The target is a putative phosphatase-like protein from the TACK group of archaea, and the sequence used here may be a single domain of it.

Target sequence: MGDMAELCVKGVKIEVRHGSLLDLEVDAIVNPANSMLRMGGGVAGVIKRVGGEVIEREAVKHAPLPVGKAIATTAGRLKARYVIHSPTMETPGPTTREKVYKATYAALKLADEMGLRSIAFPGMGTGVGGLKPIEASEAMFEALVELLERGLRVERVVFVDLNERVVEAFREKLEELRGGLRE

The binder is a helical minibinder of 67 residues.

Starting sequence: EEIFESEEIFFFRAQEEFKEAKNVEELFELFLKFYRILIKSFGEDKSIILGFYEFLLDYILFIKARQ

Backbone model:
Amino acid sequence: MGDMAELCVKGVKIEVRHGSLLDLEVDAIVNPANSMLRMGGGVAGVIKRVGGEVIEREAVKHAPLPVGKAIATTAGRLKARYVIHSPTMETPGPTTREKVYKATYAALKLADEMGLRSIAFPGMGTGVGGLKPIEASEAMFEALVELLERGLRVERVVFVDLNERVVEAFREKLEELRGGLRE
Amino acid sequence: EEIFESEEIFFFRAQEEFKEAKNVEELFELFLKFYRILIKSFGEDKSIILGFYEFLLDYILFIKARQ
């Protein structure tokens, strides 16, 4: 079980890593936000505390942000250039596969529209959102595949999480995608 | 008693236990356990402590949404 798996599809390098979202040198990291864009708990809270309160201060100017829309802010002290905030829920609490699909799609599409070359996703909806790793991974890869088919200009998409079960679910979907290419 | 050098890892570990709590009483017991670890690991840093209280609030809301 390695720390990384990867696949190239339509000029896009797709990577799965076990590790910290915050350690990546990518153009954007994705915050699985709520619609009010307050960053108190979960991944959002850590992003704010490590990267700086300026991230939340910029984000909340866009609230309320519905599920299916995304916005970008400064990344503050983080290695990434931007944080892309894409809500998986209206308020903190359970989410659904459909909302995770929409949030993933919105984040990828915004990165593409911004001309970013790289983007990193944690497990979306697997914290307070309550989705099982495989449910979240399925929804996220559905969004990725849809945009790959439409022509994604982002060069590098990274799926990364500290939770090994989330990483295993990402690896499973990556291998399914690889196998589908051989058909 | 475990000590964390990274707040990211601390919150991840707390999250994995918090989401298995069946009720607010169990959640509060977990909160107290991790609060002691937080103080030992990071001291009395007001920003981290406030973040941990906000973290607890999110999981209280999560439990109530399942009821």

The site on the target combines helices and loops. The helices supply the hydrophobic L22, V46 and V50, the basic K48 and R49, and the acidic D23 and E53. The loops supply S20, L162 and N163, along with three glycine-containing stretches: M39 to G42, P92 to P94, and T126 to V128.

All structures and binding effects described here are computed predictions, and none was measured in an experiment. Each step makes one substitution in the incumbent, the best design so far, and is judged against it.

## Step 1: D58L

Leucine replaces the binder's D58 in helix 3, exchanging a short acidic side chain for a hydrophobic one. The starting design has no reliable placement on the target, so no contacts can be assigned to the aspartate.

The substitution is predicted to be harmful, and the start remains the incumbent. The variant cannot be placed reliably either. Leucine may give up a useful polar interaction, but that is an inference from chemistry alone.

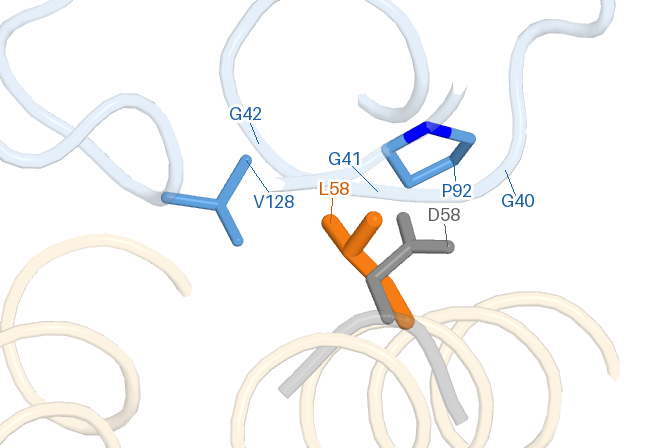
Binder substitution D58L, with the old side chain in gray, the new one in orange, and target residues G40, G41, G42, P92 and V128 in blue. Only one of the repeated predictions is pictured each time, with dashes for its possible hydrogen bonds; only those that persist from model to model count as bonds in the text.

## Step 2: E54L

One turn earlier in helix 3, the binder's E54, whose partners are also uncertain, becomes leucine.

This too is predicted to be harmful and is dropped. The binding mode stays unresolved, although the two leucine results suggest that trading acids for hydrophobic surface does not suit this stretch of helix.

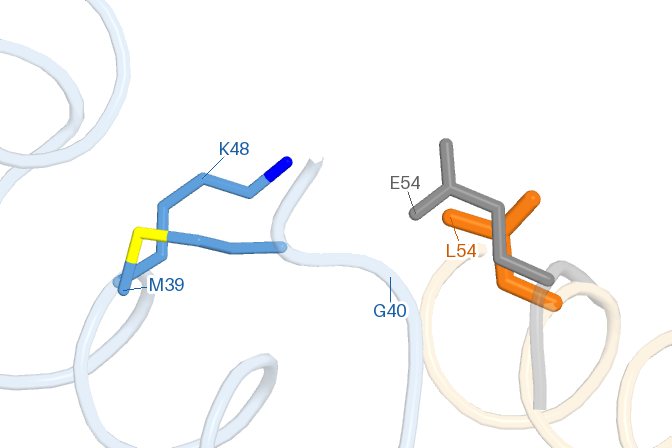
The binder's E54L substitution, shown with target residues M39, G40 and K48.

## Step 3: A65S

Near the end of binder helix 3, A65S adds a hydroxyl to a small side chain with no established target contact.

The change is predicted to be harmless, but it brings no gain, so alanine stays. The serine variant has no dependable pose. The similar size of the two residues may be why so little changes.

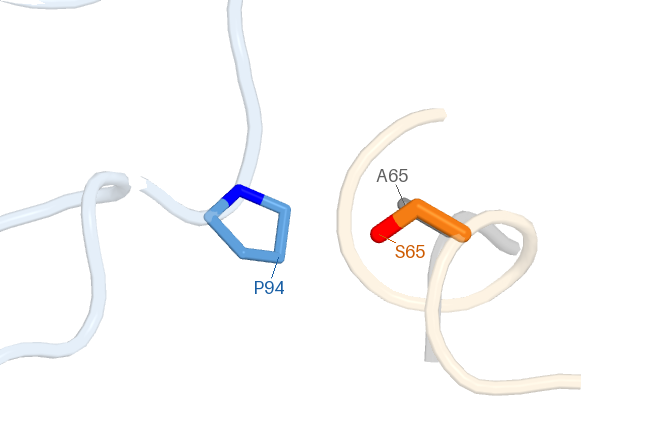
A65S on the binder, shown with the target's P94.

## Step 4: F11L

In binder helix 1, F11L replaces an aromatic ring with a smaller, branched side chain. What the ring touches in the incumbent is unknown.

Leucine is predicted to be harmful here, and F11 is retained. No trustworthy contacts explain the result. Since both residues are hydrophobic, the size or flat shape of the ring may matter.

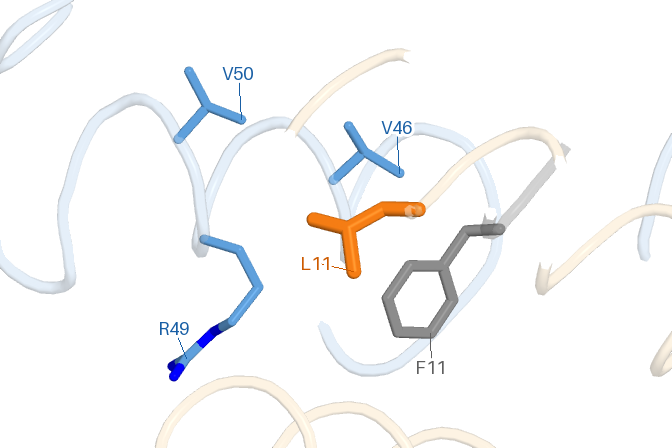
Close-up of the binder's F11L with target residues V46, R49 and V50.

## Step 5: F62I

The binder's F62, a helix 3 residue without assignable contacts, becomes isoleucine, which is smaller and branches close to the backbone.

The prediction is a harmless substitution, about level with the incumbent, and it is not adopted. Placement remains uncertain, so the most that can be inferred is that this ring is dispensable in the starting design.

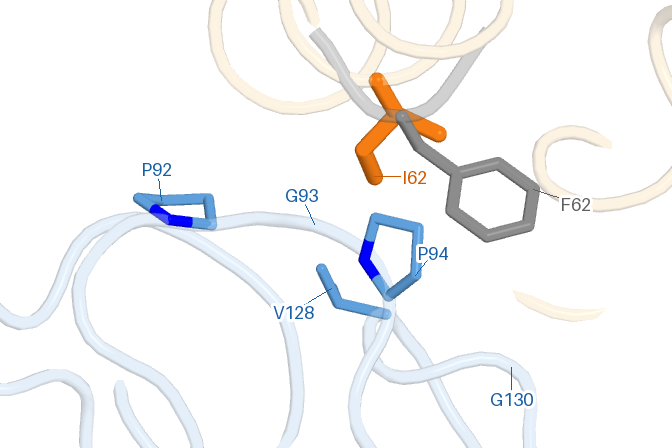
F62I on the binder, with target residues P92, G93, P94, V128 and G130.

## Step 6: E16Y

E16Y puts a bulky aromatic side chain in place of a flexible acid in binder helix 1. The glutamate has no defined partner in the incumbent.

Tyrosine is predicted to be harmful and is discarded. With the complex still poorly defined, the lost charge and the added bulk are both possible causes.

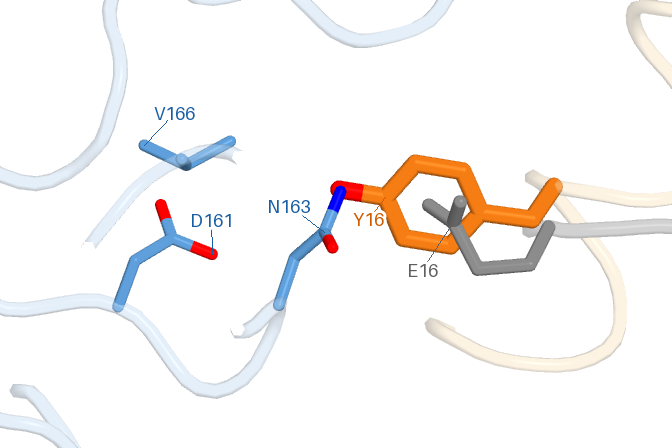
The binder's E16Y, drawn with D161, N163 and V166 of the target.

## Step 7: E8K

This substitution reverses the charge of the binder's E8 in helix 1, another residue whose contacts cannot be read from the starting model.

The reversal is predicted to be harmful, so glutamate stays. Lysine gives no credible binding mode either. The position may favor an acid, though this variant alone cannot separate charge from shape.

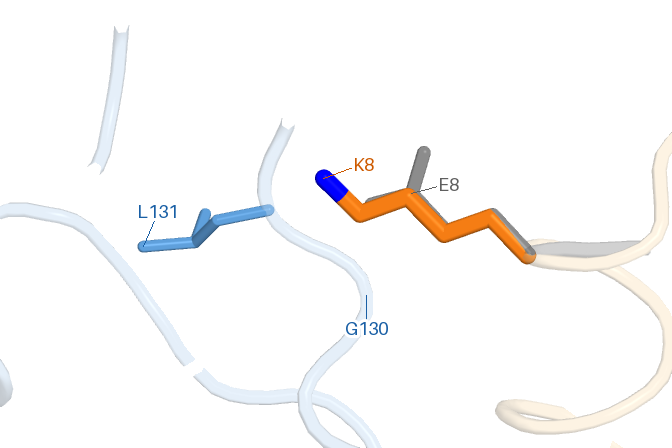
E8K, with the old binder laid onto the new pose and target residues G130 and L131 drawn.

## Step 8: E7S

The neighboring binder residue, E7, is shortened to a neutral serine. Its partners in the incumbent are likewise undetermined.

A harmful effect is predicted, and the incumbent is unchanged. Serine has neither the reach nor the charge of glutamate, but the modelled complex is too uncertain to show which matters.

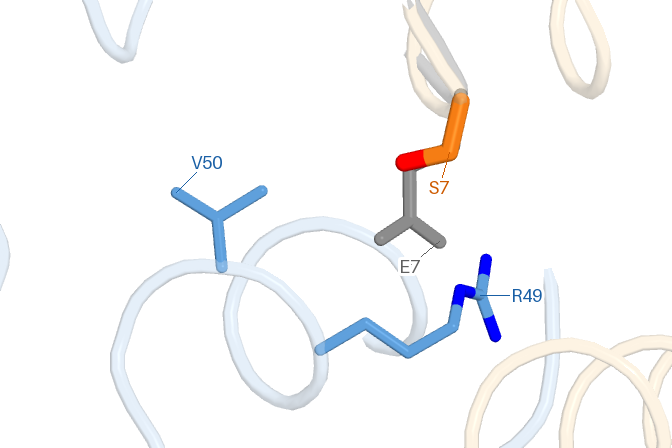
Binder substitution E7S with the target's R49 and V50.

## Step 9: E8D

Back at the binder's E8, still without assignable contacts, aspartate keeps the negative charge and shortens the side chain by one methylene.

Even this conservative substitution is predicted to be harmful and is set aside. There is no firm pose to interpret. Read alongside E8K, it suggests that negative charge alone is insufficient and that glutamate's length, or its greater preference for a helix, contributes.

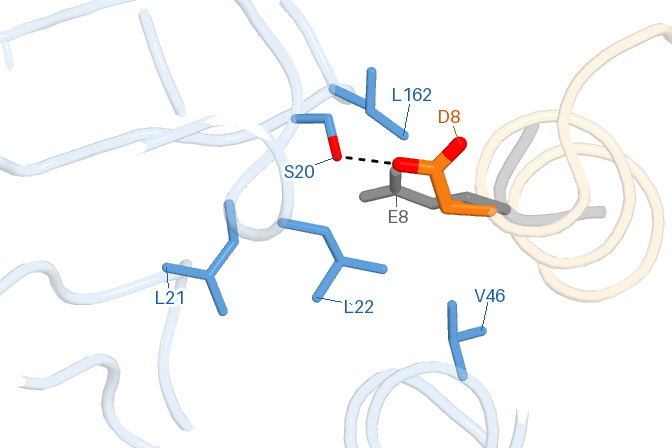
E8D on the binder, shown with target residues S20, L21, L22, V46 and L162.

## Step 10: Q15T

In binder helix 1, Q15T exchanges a long amide for a short, branched side chain bearing a hydroxyl. The glutamine's contacts are undefined in the incumbent.

Threonine is predicted to be harmless, with no advantage, and Q15 is kept. The variant's position on the target is doubtful, so contacts cannot explain the tolerance.

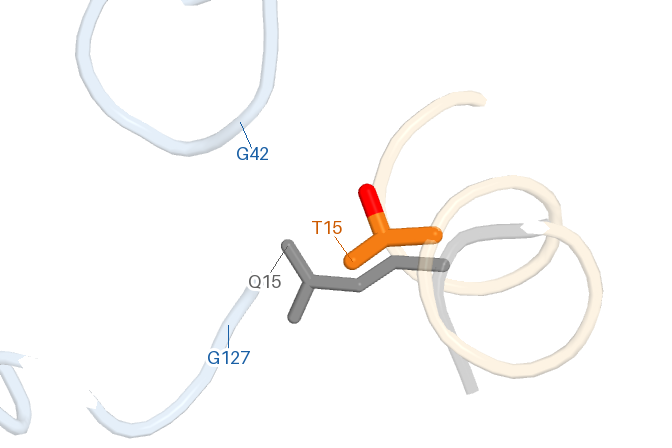
The binder's Q15T with target residues G42 and G127.

## Step 11: F55A

F55A cuts a large aromatic side chain in binder helix 3 down to a methyl group. As elsewhere in the starting design, the old residue has no dependable contacts.

The substitution is predicted to be very helpful, and the variant becomes the incumbent. The binder now takes a well-defined position, with A55 just grazing the target's G40 and G41.

Such light contact is unlikely to supply the gain by itself. More plausibly, the phenylalanine obstructs docking. Glycines have no side chains, so a helix can approach their backbone closely, provided that its own facing residue is small enough.

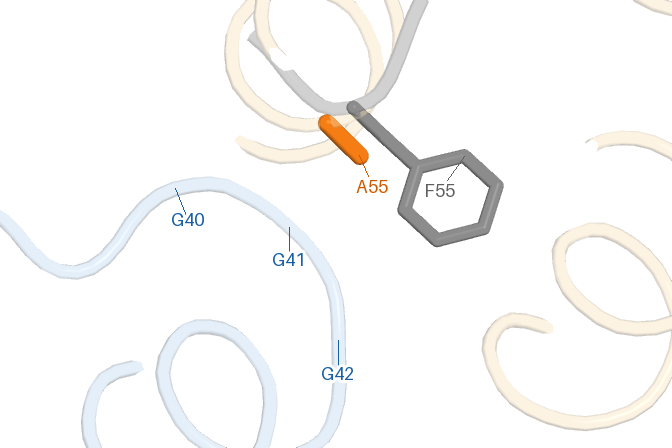
F55A on the binder, shown with the target's G40, G41 and G42.

## Step 12: S47N

On the incumbent carrying F55A, S47 in binder helix 3 becomes asparagine. The serine hydrogen bonds to the target's R49 through both its backbone and its side chain.

This substitution is predicted to be very harmful and is rejected. N47 only brushes R49, and both hydrogen bonds are gone. Asparagine is also polar, but its larger amide probably cannot reproduce the close geometry that lets serine hold the arginine in two ways.

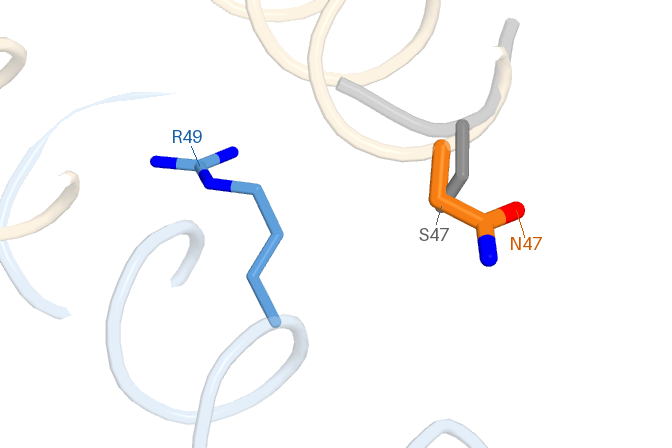
Binder substitution S47N with the target's R49.

## Step 13: I48Y

The binder's I48, next along helix 3, rests against the same target arginine, R49. Here it becomes tyrosine.

A strongly harmful effect is predicted, so isoleucine stays. Y48 makes no consistent contact with the target, and the backbone hydrogen bond from the binder's S47 to R49 also disappears. The larger ring probably disturbs the fit around the arginine, showing how a substitution can cost a neighbor's interaction as well as its own.

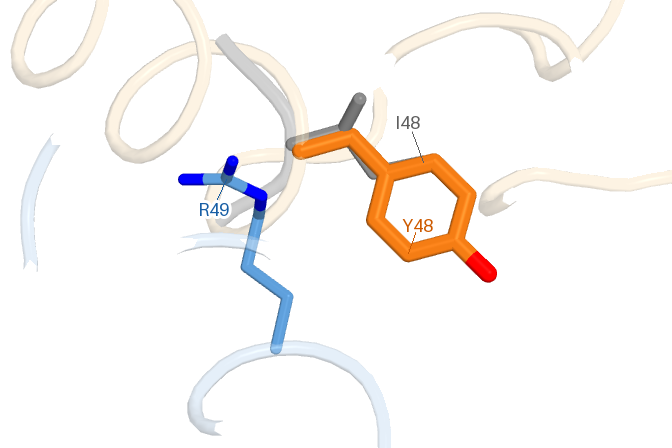
I48Y on the binder, drawn with target residue R49.

## Step 14: E8A

Alanine replaces the binder's E8 in helix 1. In the incumbent, this glutamate hydrogen bonds to the target's S20 and lies against L22, V46 and L162, while also sitting close to the like-charged D23.

The truncation is predicted to be very harmful and is not kept. The binder no longer has a reliable pose at all. Any relief of repulsion from D23 appears to be outweighed by the lost hydrogen bond and packing. A need for glutamate's particular reach and polar tip would also fit the results for lysine and aspartate in the starting design.

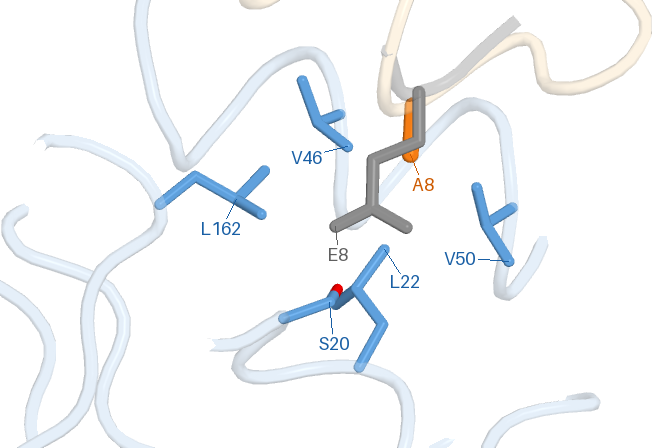
The binder's E8A with target residues S20, L22, V46, V50 and L162.

## Step 15: R66K

At the end of binder helix 3, R66 makes only glancing contact with the target's P94. R66K keeps the positive charge but replaces the broad guanidinium group with a compact amine.

Lysine is predicted to be helpful and joins F55A in the incumbent. K66 packs against P94. Because the charge is unchanged, the likely reason is shape, with the lysine's methylene chain settling more readily onto the proline ring.

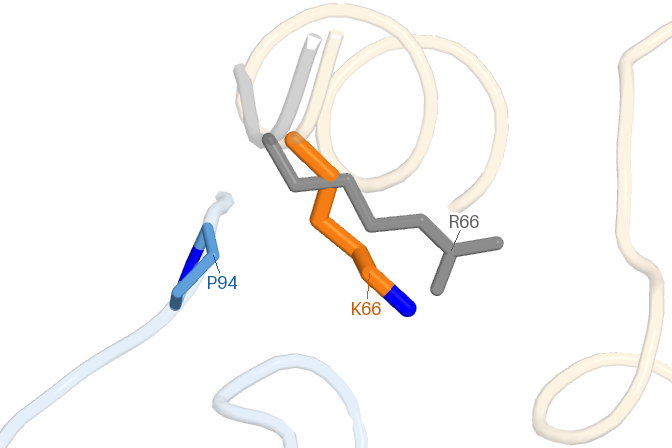
R66K on the binder, shown with P94 of the target.

## Step 16: F62A

In the incumbent, F62 of binder helix 3 lies across the target's G93, P94, V128 and G130. F62A removes its ring.

The substitution is predicted to be helpful and is carried forward. A62 keeps only the contact with G93, so its own contacts do not explain the gain. A small residue may let the helix sit more comfortably against these loops. Isoleucine's lack of effect here could reflect its remaining bulk, although it was tried before F55A and R66K and is not directly comparable.

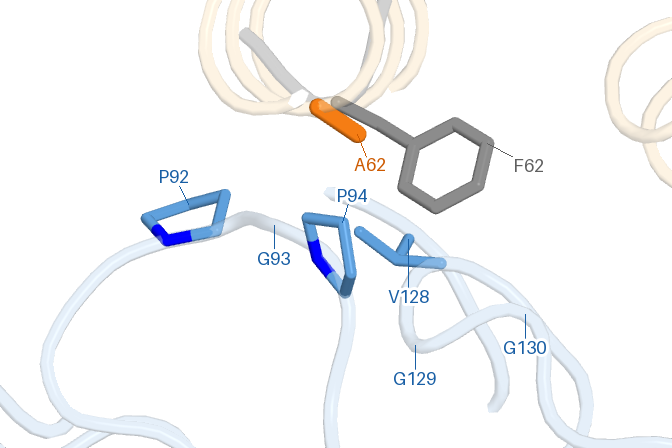
The binder's F62A with target residues P92, G93, P94, V128, G129 and G130.

## The resulting design

The best design overall carries F55A, F62A and R66K, all in helix 3. Together they are predicted to be very helpful relative to the start, and the interface is modelled with confidence.

Final sequence: EEIFESEEIFFFRAQEEFKEAKNVEELFELFLKFYRILIKSFGEDKSIILGFYEALLDYILAIKAKQ

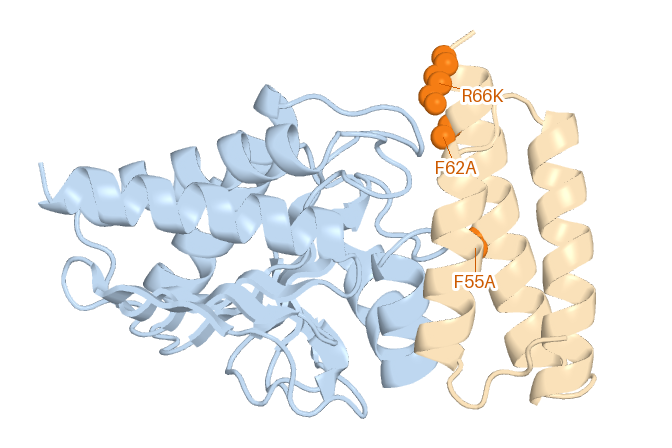
The whole final complex, with the target in pale blue, the binder in pale orange, and side chains that differ from the start as orange spheres.

## What the target wants from a binder

The predictions favor an interface carried by binder helices 1 and 3. In helix 1, the clearest preference is for glutamate at position 8, which reaches the target's S20 while packing against L22, V46 and L162. The binder's E7 forms a salt bridge with the target's R49, and the binder's F11 lies against that arginine. Binder residues I9 and F12 cover the target's L162, while Q15, E16 and K19 hydrogen bond to the target's G42 backbone, N163 and T126 backbone, respectively. These final contacts offer plausible reasons for the predicted harm of E7S, F11L and E16Y.

In helix 3, the predictions favor a small serine at 47 and an aliphatic isoleucine at 48 to engage the target's R49. They favor acids at 54 and 58, where E54 pairs with the target's K48 and D58 hydrogen bonds to the backbone of its G41. Alanine is preferred at 55 and 62, opposite the glycine-containing loops, and lysine at 66, against the target's P94. The binder's Y59 and L61 add packing on the target's V128 and P92, though neither position was varied.

The changes to avoid, on these predictions, are shortening the binder's E8 or reversing its charge, enlarging residues 47 or 48, and trading interface acids for uncharged side chains. Phenylalanine is disfavored at 55 and 62, where the modelled interface does better with small side chains facing the target's loops.